# Reading an antibody interface on the toxin RelE

A lone aspartate sat on a loop at one side of the site, the only acidic residue in a patch rich in arginine and lysine. The patch belonged to RelE, the cytotoxic translational repressor of a toxin-antitoxin stability system from Pseudomonadota, and the binder was an antibody Fv.

The target sequence: MLFMHTVVETPEYLSAAKKAGMTDGEREAAVEFLANNPDAGDIIPGTGGCRKVRIAKEGKGKSGGYRVITFYTMEDEPVFLLTVISKGKQANLTAAQKSDLKKGKGK

The starting design: VH: QVQLQQWGAGLLKPSETLSLTCAVYGGSFSSALWSWIRQPPGKGLEWIGEIDASGSTNYNPSLKSRVTMSVDTSKNQFSLKVSSVTAADTAVYFCARWDQFDNVFDVWGKGTTVTVSS VL: QSVLTQPPSASGTPGQRVSISCSGSSSNIGLHDVWWYQQLPGTAPKLLIFDNNMRPSGVPDRFSGSKSGTSASLAISGLRSEDEADYYCAADGEDHSTKVFGTGTKVTVL

Structure prediction before any mutation:
Amino acid sequence: MLFMHTVVETPEYLSAAKKAGMTDGEREAAVEFLANNPDAGDIIPGTGGCRKVRIAKEGKGKSGGYRVITFYTMEDEPVFLLTVISKGKQANLTAAQKSDLKKGKGK
Amino acid sequence: QVQLQQWGAGLLKPSETLSLTCAVYGGSFSSALWSWIRQPPGKGLEWIGEIDASGSTNYNPSLKSRVTMSVDTSKNQFSLKVSSVTAADTAVYFCARWDQFDNVFDVWGKGTTVTVSS
Amino acid sequence: QSVLTQPPSASGTPGQRVSISCSGSSSNIGLHDVWWYQQLPGTAPKLLIFDNNMRPSGVPDRFSGSKSGTSASLAISGLRSEDEADYYCAADGEDHSTKVFGTGTKVTVL
């Protein structure tokens, strides 16, 4: 029987999701997807192994959407949701954000 | 709508330096990475390198010793130089925008044919 | 620097389905999402598929992509004469600082 992973929505992620305008449905979809696909997304250089994962914006034919920033190391550990950016507000993580992510993952 | 216009000398002799420039219109120069990609006749695409608005670069390791890219943010332009060219550098050279949000080359220049004579 | 391997050609008749394979390694496709480009003769490449299976606005749904392990595939269903072009897969290299393109596949519509 395959085991679904625990997904942890950090305080920083929840704040960023609110600022990005993520709906409850979009947050729920992100949690469900990552619980079943914990290693999804591309590794982000300079973050010590964080990944960025595309989460679709609700609505017809939407360009835009979100990149949820995750951390996941092992099959028996949670997937941490660390922050999120939305197209149109922020094209990529800043150097400061990448440095903060690298430093903060020791929790 | 982002558009890219590119120019540069199309005919070179061996050992000369290839020099190409790409101008960016209709978009934010500071929000993307800017790349050069080449395609030798009848062959596939080869990524040469990328540069951001601050001038920070990453180059294809196989070309790194001969490649220099630069930016002129006052003109929204970026440039490619390839030193010590040989016939193997004959190709169509494209400039392109790398969209870091979607991780794709989403806007391309029309290409500049560069021929290195023998 | 590794390259992604594609068959040099593929062909079909109008209305048929054509599939193009893209073989990589654990250091590129095995780590990173795949995108696909269509290149009509004498033009710059045009984005066809990104994130393995996503279509940009304006790309018909008869184009579909998939990825499994270190390989990817592009499928063109309902083949049309305007689909005659070169097709390239692409992915990031191991550290995201490099980009690796496929060897290209010429699709011919018979």
């Amino acid at each position: 029987m395959l085991f679904m992973h625990t997904v942890v929505e950090t305080p920083e992620y929840l704040s960023a999701a609110k600022k990005a305008g993520m709906t409850d449905g979009e947050r729920e979809a992100a949690v469900e997807f990552l619980a079943n696909n914990p290693d999804a997304g591309d590794i982000i250089p300079g973050t010590g192994g964080c990944r960025k994962v595309r989460i679709a914006k609700e609505g017809k034919g939407k360009s835009g959407g979100y990149r949820v920033i995750t951390f996941y190391t092992m099959e028996d550990e949670p997937v941490f949701l660390l922050t999120v950016i939305s197209k149109g507000k922020q094209a990529n993580l800043t150097a400061a954000q990448k440095s903060d992510l690298k430093k903060g993952k020791g929790k | 709508q982002v558009q890219l216009q590119q120019w540069g000398a199309g005919l070179l002799k061996p050992s000369e330096t290839l020099s190409l420039t790409c101008a960016v219109y209709g978009g934010s120069f500071s929000s993307a990475l800017w790349s050069w990609i080449r395609q030798p006749p009848g062959k596939g695409l080869e990524w040469i390198g990328e540069i951001d608005a601050s001038g920070s670069t990453n180059y294809n390791p196989s070309l790194k010793s001969r490649v220099t890219m630069s930016v002129d943010t006052s003109k929204n332009q970026f440039s490619l130089k390839v030193s010590s060219v040989t016939a193997a550098d004959t190709a169509v050279y494209f400039c392109a925008r790398w969209d870091q949000f979607d991780n794709v080359f989403d806007v391309w220049g029309k290409g500049t044919t560069v021929t290195v004579s023998s | 620097q590794s390259v992604l391997t594609q068959p040099p050609s593929a062909s079909g008749t109008p209305g048929q389905r054509v599939s193009i394979s893209c073989s990589g390694s654990s250091s590129n496709i095995g780590l990173h999402d795949v995108w696909w480009y269509q290149q009509l003769p004498g033009t710059a490449p045009k984005l066809l598929i990104f994130d393995n299976n996503m279509r940009p606005s304006g790309v018909p749904d008869r184009f579909s992509g998939s990825k499994s392990g270190t390989s990817a595939s592009l499928a063109i269903s309902g083949l049309r004469s305007e689909d005659e072009a070169d097709y390239y897969c692409a992915a990031d290299g191991e550290d995201h600082s490099t980009k690796v393109f496929g060897t290209g596949t010429k699709v011919t519509v018979l």

Nothing here was measured at the bench; the structures and binding outcomes are all predictions. Each variant was built on the best design so far, called the parent. Residues are numbered sequentially along each chain, not by an antibody scheme.

## The light chain beside target Asp42

Light-chain Asp33→Asn ranked better than the starting design and became the parent. The start had no reliable binding pose to compare against, and the new asparagine, in CDR-L1, only grazed target Asp42. Asparagine is close to aspartate in shape but neutral, so the gain probably came from removing a negative charge near another.

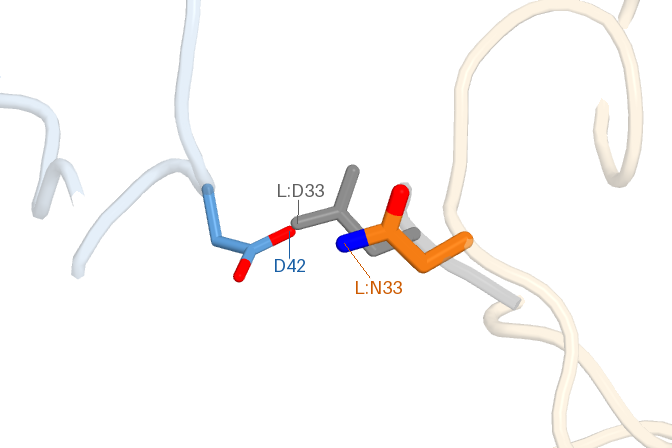
Light-chain Asp33→Asn beside target Asp42, with the old side chain in gray, the new one in orange and the target in blue. In every panel, a dashed line is a polar contact in that particular model; the text goes by what most predictions agree on, which may be fewer bonds.

Light-chain Asp92→Tyr was predicted to bind far more tightly and was carried forward. The old CDR-L3 aspartate had held its charge close to target Asp42, whereas the tyrosine packed against that residue. Light-chain His32 also gained packing and a hydrogen bond with Asp42, and the backbone of heavy-chain Asp102 bonded to target Arg67. Trading repulsion for contact seems to have helped both chains settle.

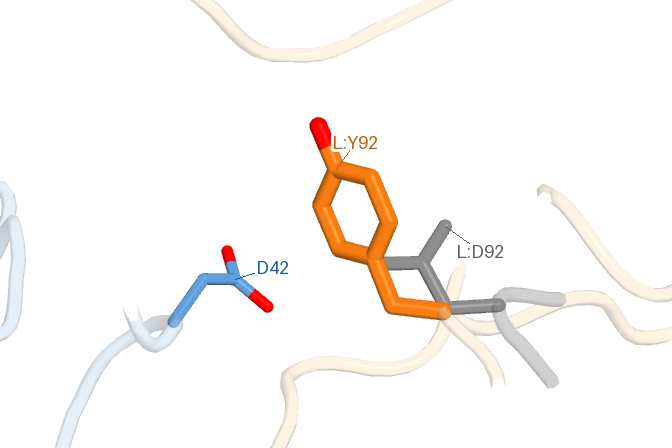
Light-chain Asp92→Tyr next to target Asp42.

## Around the rim of the interface

Heavy-chain Gln100→Lys + light-chain His32→Asn came out far behind in the prediction. The lysine still lay against target Asn92 but lacked the glutamine's hydrogen bond to it. The new asparagine gave up the histidine's contacts with target Asp42 and bonded to the backbone of target Ile43. Nearby, heavy-chain Phe101 lost its backbone hydrogen bond with target Ala91. This variant alone could not show which mutation was responsible.

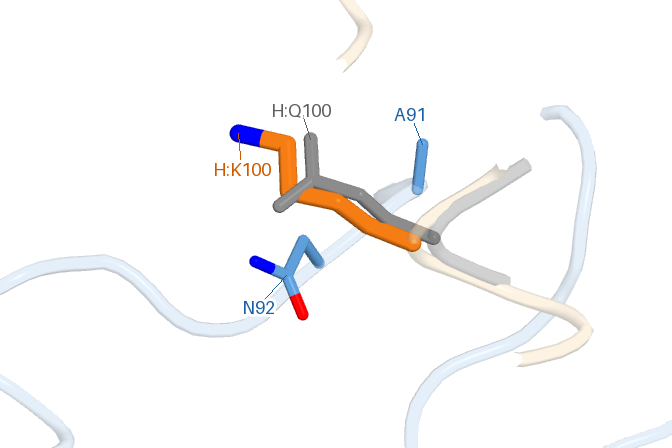
Heavy-chain Gln100→Lys with target Ala91 and Asn92.

Light-chain His96→Asp was predicted to impair binding. Both side chains rested on target Ile43, although light-chain Asn33 lost its packing against target Gly41 and the backbone of light-chain Leu31 gained a hydrogen bond to target Arg51. A carboxylate is costly to strip of water, which may have made it a poor partner for isoleucine, especially on a loop that already carried an acid.

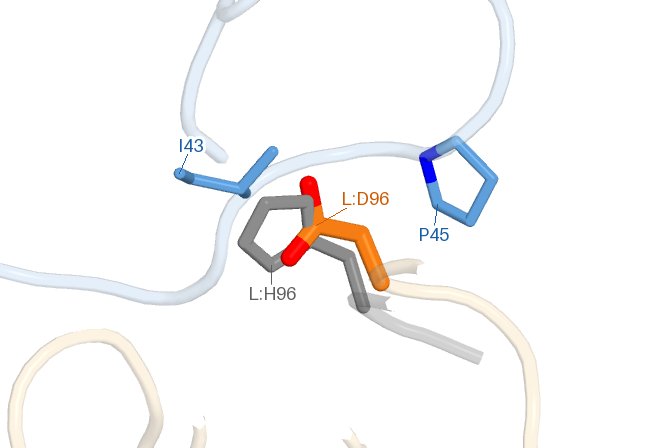
Light-chain His96→Asp near target Ile43 and Pro45.

Light-chain Asp51→Tyr + light-chain Tyr92→Arg ranked far worse, and the antibody could no longer be placed with confidence. In the parent, Asp51 of CDR-L2 had formed a salt bridge with target Arg54, while Tyr92 lay against target Asp42. An arginine near that acid might look attractive, but any benefit failed to rescue the pair. The loss of the salt bridge, the ring at position 92 or both could have been to blame.

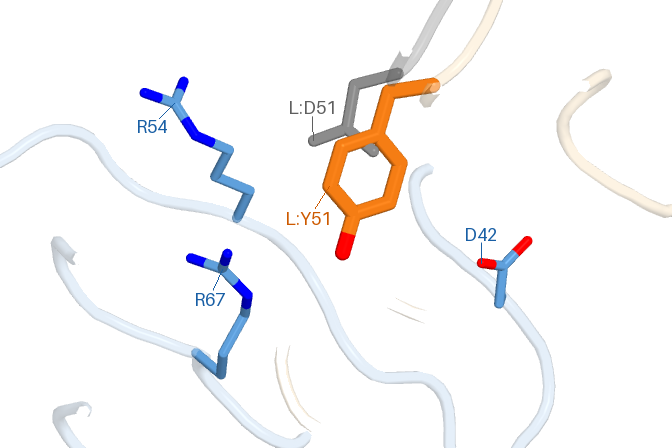
Light-chain Asp51→Tyr with target Asp42, Arg54 and Arg67.

## CDR-H3 and its light-chain neighbors

Heavy-chain Phe101→Tyr was predicted to bind far more weakly. The phenylalanine had nestled among target Gly65, Tyr66, Arg67, Ile85, Ser86, Lys87 and Ala91. Tyrosine made new hydrogen bonds, including to the backbones of Gly65 and Lys87, but stopped packing against Gly65, Tyr66 and Ile85. Next door, heavy-chain Asp102 traded its salt bridge with target Lys87 for one with Arg67 and lost its backbone bonds to Arg54 and Arg67. Accommodating the hydroxyl apparently disturbed a fit that the added polar contacts could not replace.

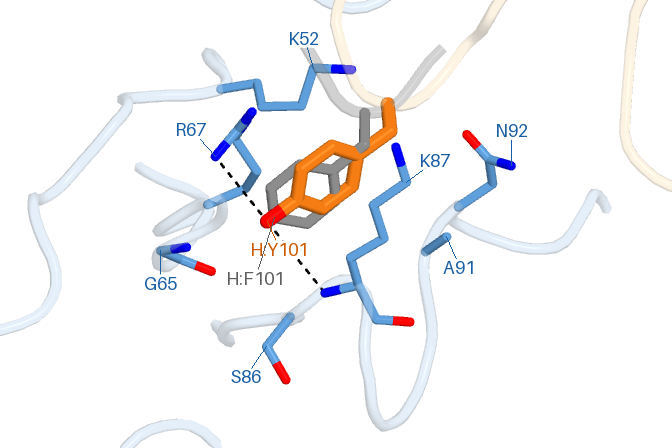
Heavy-chain Phe101→Tyr among target Lys52, Gly65, Arg67, Ser86, Lys87, Ala91 and Asn92.

Heavy-chain Gln100→Arg + light-chain Met54→Glu was predicted to destabilize the complex severely. The glutamate formed a salt bridge with target Arg54, where methionine had made no lasting contact, but heavy-chain Asp102 lost its own bridge to that arginine. At position 100, arginine dropped the hydrogen bond to target Asn92, as lysine had, and the backbone bond between heavy-chain Phe101 and target Ala91 vanished again. The repeated pattern cast suspicion on replacing Gln100, without isolating it. Further new salt bridges, to target Arg67 and Lys87, were not enough to compensate.

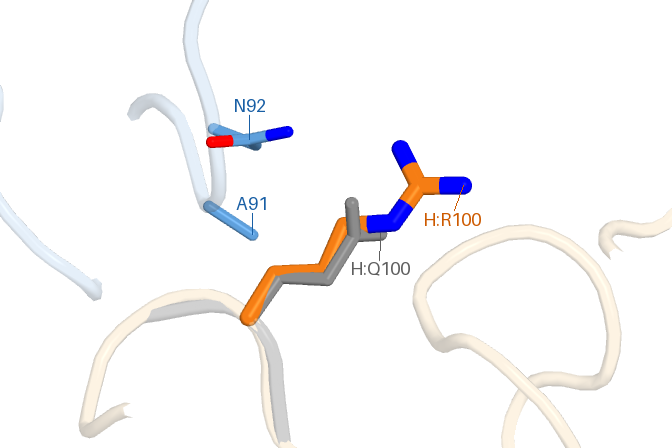
Heavy-chain Gln100→Arg beside target Ala91 and Asn92.

With heavy-chain Phe101→Val, the design ranked far worse. No dependable pose emerged, leaving no new contacts to inspect. Valine is hydrophobic but short, and it probably could not span the pocket that the ring had filled between target Gly65, Ile85 and Ala91.

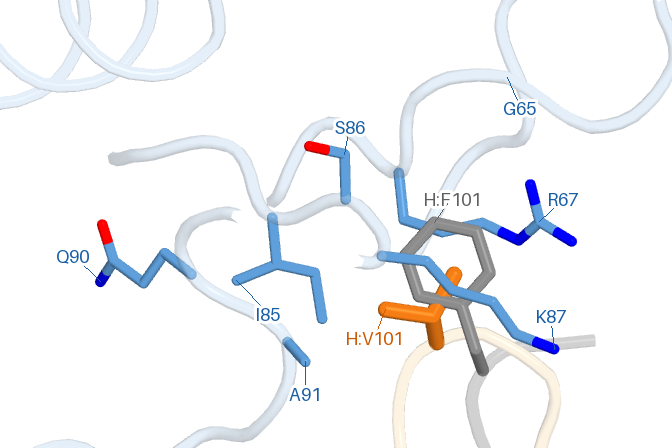
Heavy-chain Phe101→Val with target Gly65, Arg67, Ile85, Ser86, Lys87, Gln90 and Ala91.

Light-chain Asn33→His came out behind the parent in the prediction. By this stage the asparagine was packing against target Gly41 and Asp42, with a hydrogen bond from its backbone to Asp42. Histidine kept the packing but lost the bond, and the backbone of heavy-chain Asp102 let go of target Arg54 and Arg67. The bulkier ring may have nudged the antibody out of position.

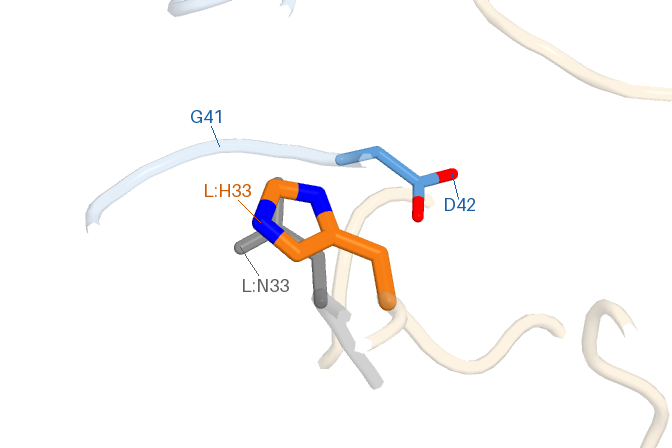
Light-chain Asn33→His against target Gly41 and Asp42.

For heavy-chain Phe101→Ile, the prediction was much weaker binding. As with valine, the complex had no trustworthy arrangement. Isoleucine offers an extra carbon, but its branched shape was presumably a poor substitute for a flat ring lying among target Arg67, Ile85 and Lys87.

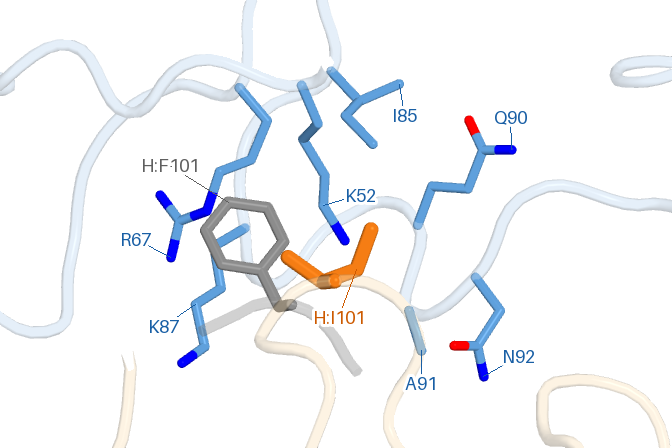
Heavy-chain Phe101→Ile amid target Lys52, Arg67, Ile85, Lys87, Gln90, Ala91 and Asn92.

## From the target's Pro45 loop to its Arg67 strand

Heavy-chain Asn103→Ser + light-chain Ser97→Val was predicted to improve binding, and both mutations passed into the parent. In CDR-H3, the asparagine's hydrogen bonds to target Asp42 and Lys52 gave way to one from serine to target Arg67. In CDR-L3, valine packed against target Pro45, which the old serine had only brushed, and light-chain His96 joined it there. Heavy-chain Gln100 lost its backbone bond to target Lys52. Valine is a natural match for proline's nonpolar ring, but neither mutation was tested alone, so the credit could not be divided.

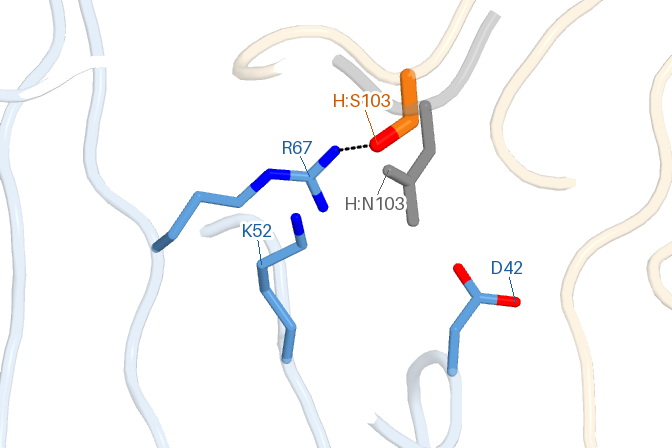
Heavy-chain Asn103→Ser with target Asp42, Lys52 and Arg67.

Light-chain His32→Tyr ranked far worse than this new parent. Tyrosine still touched target Asp42 but lacked the histidine's hydrogen bond to it and its packing against target Ile43. Light-chain His96 also came away from Ile43, and light-chain Val97 from target Pro45. The larger ring may have propped CDR-L3 away from the target loop.

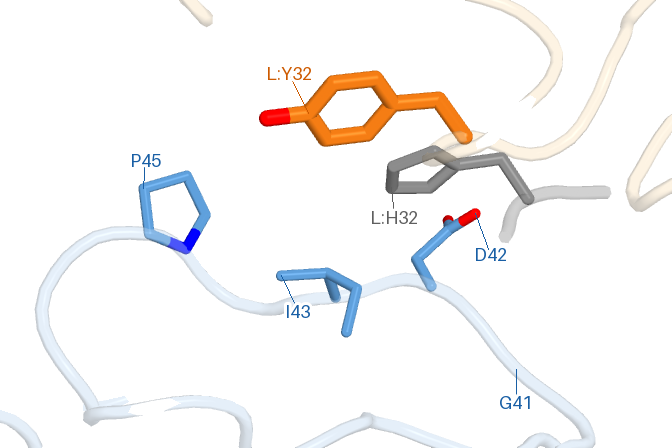
Light-chain His32→Tyr alongside target Gly41, Asp42, Ile43 and Pro45.

Heavy-chain Phe101→Asn + heavy-chain Ser103→Arg fell far behind in the prediction, with no convincing pose. The first mutation put a small polar group in place of the pocket-filling ring. The second replaced a hydrogen-bond partner of target Arg67 with a long side chain of like charge. Either could have hurt, though the earlier variants suggested that losing the ring would have been enough.

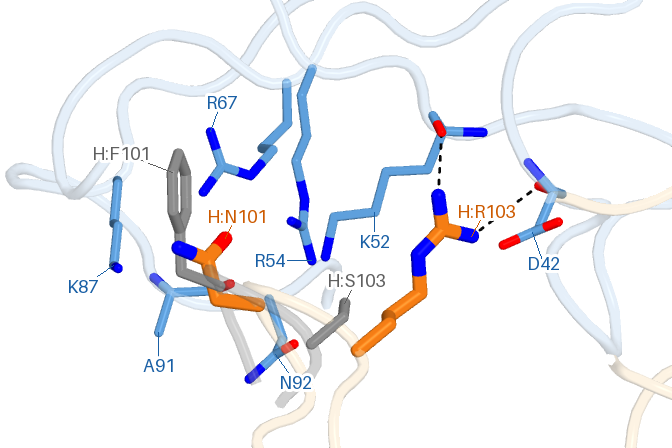
Heavy-chain Phe101→Asn + heavy-chain Ser103→Arg with target Asp42, Lys52, Arg54, Arg67, Lys87, Ala91 and Asn92.

Light-chain His32→Asn, now on its own, left predicted binding essentially unchanged, and the parent kept its histidine. Asparagine no longer packed against target Ile43, but it preserved the packing and hydrogen bond with target Asp42. Since tyrosine had lost that bond, a compact hydrogen-bonding side chain seemed to matter more here than a ring. The result also pointed toward heavy-chain Gln100→Lys as the costly half of the earlier pair, although the parent had changed in between.

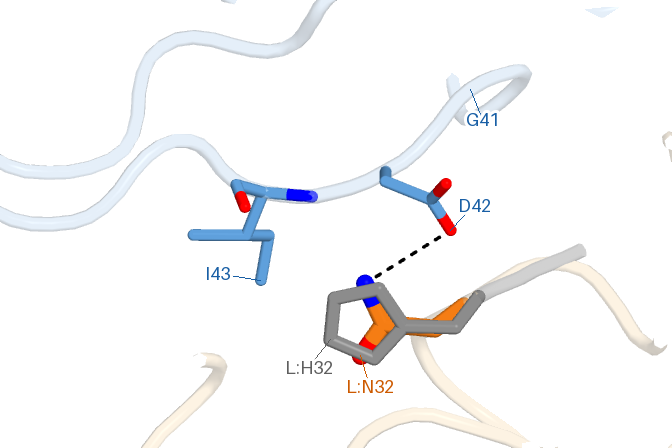
Light-chain His32→Asn near target Gly41, Asp42 and Ile43.

Heavy-chain Phe101→Met was predicted to impair binding greatly. No well-defined pose remained in place of the phenylalanine's broad contact with the pocket. Methionine comes fairly close in size and is hydrophobic too, so the result suggested that a rigid, flat shape mattered as well.

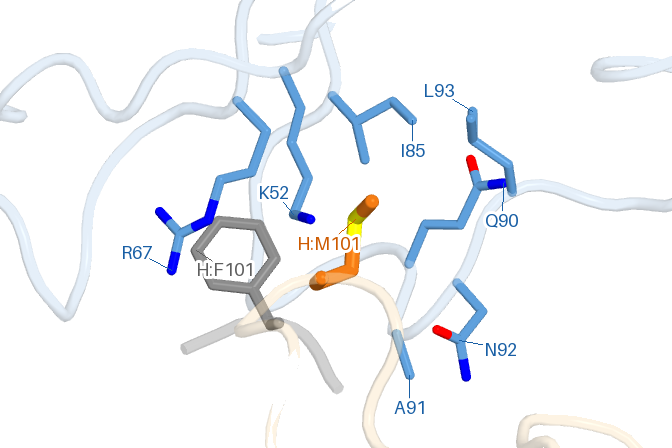
Heavy-chain Phe101→Met among target Lys52, Arg67, Ile85, Gln90, Ala91, Asn92 and Leu93.

## The interface as a whole

The best design carried light-chain Asp33→Asn + Asp92→Tyr + Ser97→Val, together with heavy-chain Asn103→Ser. It ranked far better than the start, and its interface was predicted with confidence.

Its sequence: VH: QVQLQQWGAGLLKPSETLSLTCAVYGGSFSSALWSWIRQPPGKGLEWIGEIDASGSTNYNPSLKSRVTMSVDTSKNQFSLKVSSVTAADTAVYFCARWDQFDSVFDVWGKGTTVTVSS VL: QSVLTQPPSASGTPGQRVSISCSGSSSNIGLHNVWWYQQLPGTAPKLLIFDNNMRPSGVPDRFSGSKSGTSASLAISGLRSEDEADYYCAAYGEDHVTKVFGTGTKVTVL

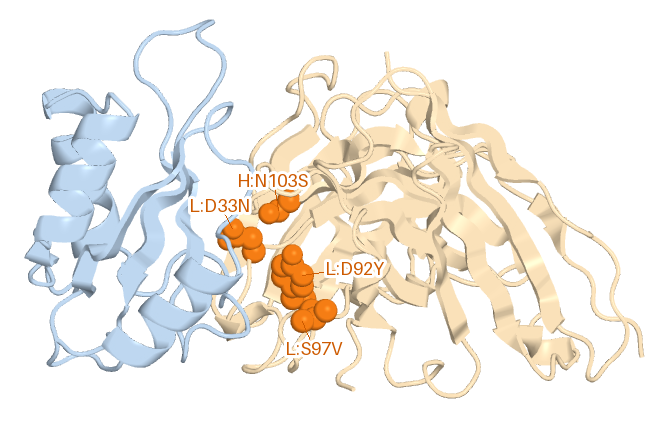
The whole final complex, with the target in pale blue, the binder in pale orange and the side chains that differ from the start as orange spheres.

On the basic side of RelE, the predictions favored phenylalanine at heavy-chain 101, seated in the pocket around target Arg67, Ile85 and Ala91. Aliphatic replacements and even tyrosine ranked far worse. Around it, the favored design used heavy-chain Gln100 to hydrogen-bond with target Asn92 and heavy-chain Ser103 to reach target Arg67. Its acids faced positive charges: heavy-chain Asp102 paired with target Arg54 and Lys87, and light-chain Asp51 with Arg54, against which light-chain Phe50 also packed.

Along the target's Asp42 loop, the predictions favored light-chain residues free of negative charge: asparagine at 33, tyrosine at 92, and a compact hydrogen-bond partner such as histidine or asparagine at 32. Light-chain His96 and Val97 covered the nonpolar surface of target Ile43 and Pro45.

The predictions argued against acids facing that loop and against extra bulk at light-chain 32 or 33. Long, positive side chains at heavy-chain 100 also looked unfavorable, though they appeared only in paired mutations. Added hydrogen bonds and salt bridges did not pay off when the fit around heavy-chain Phe101 was disturbed.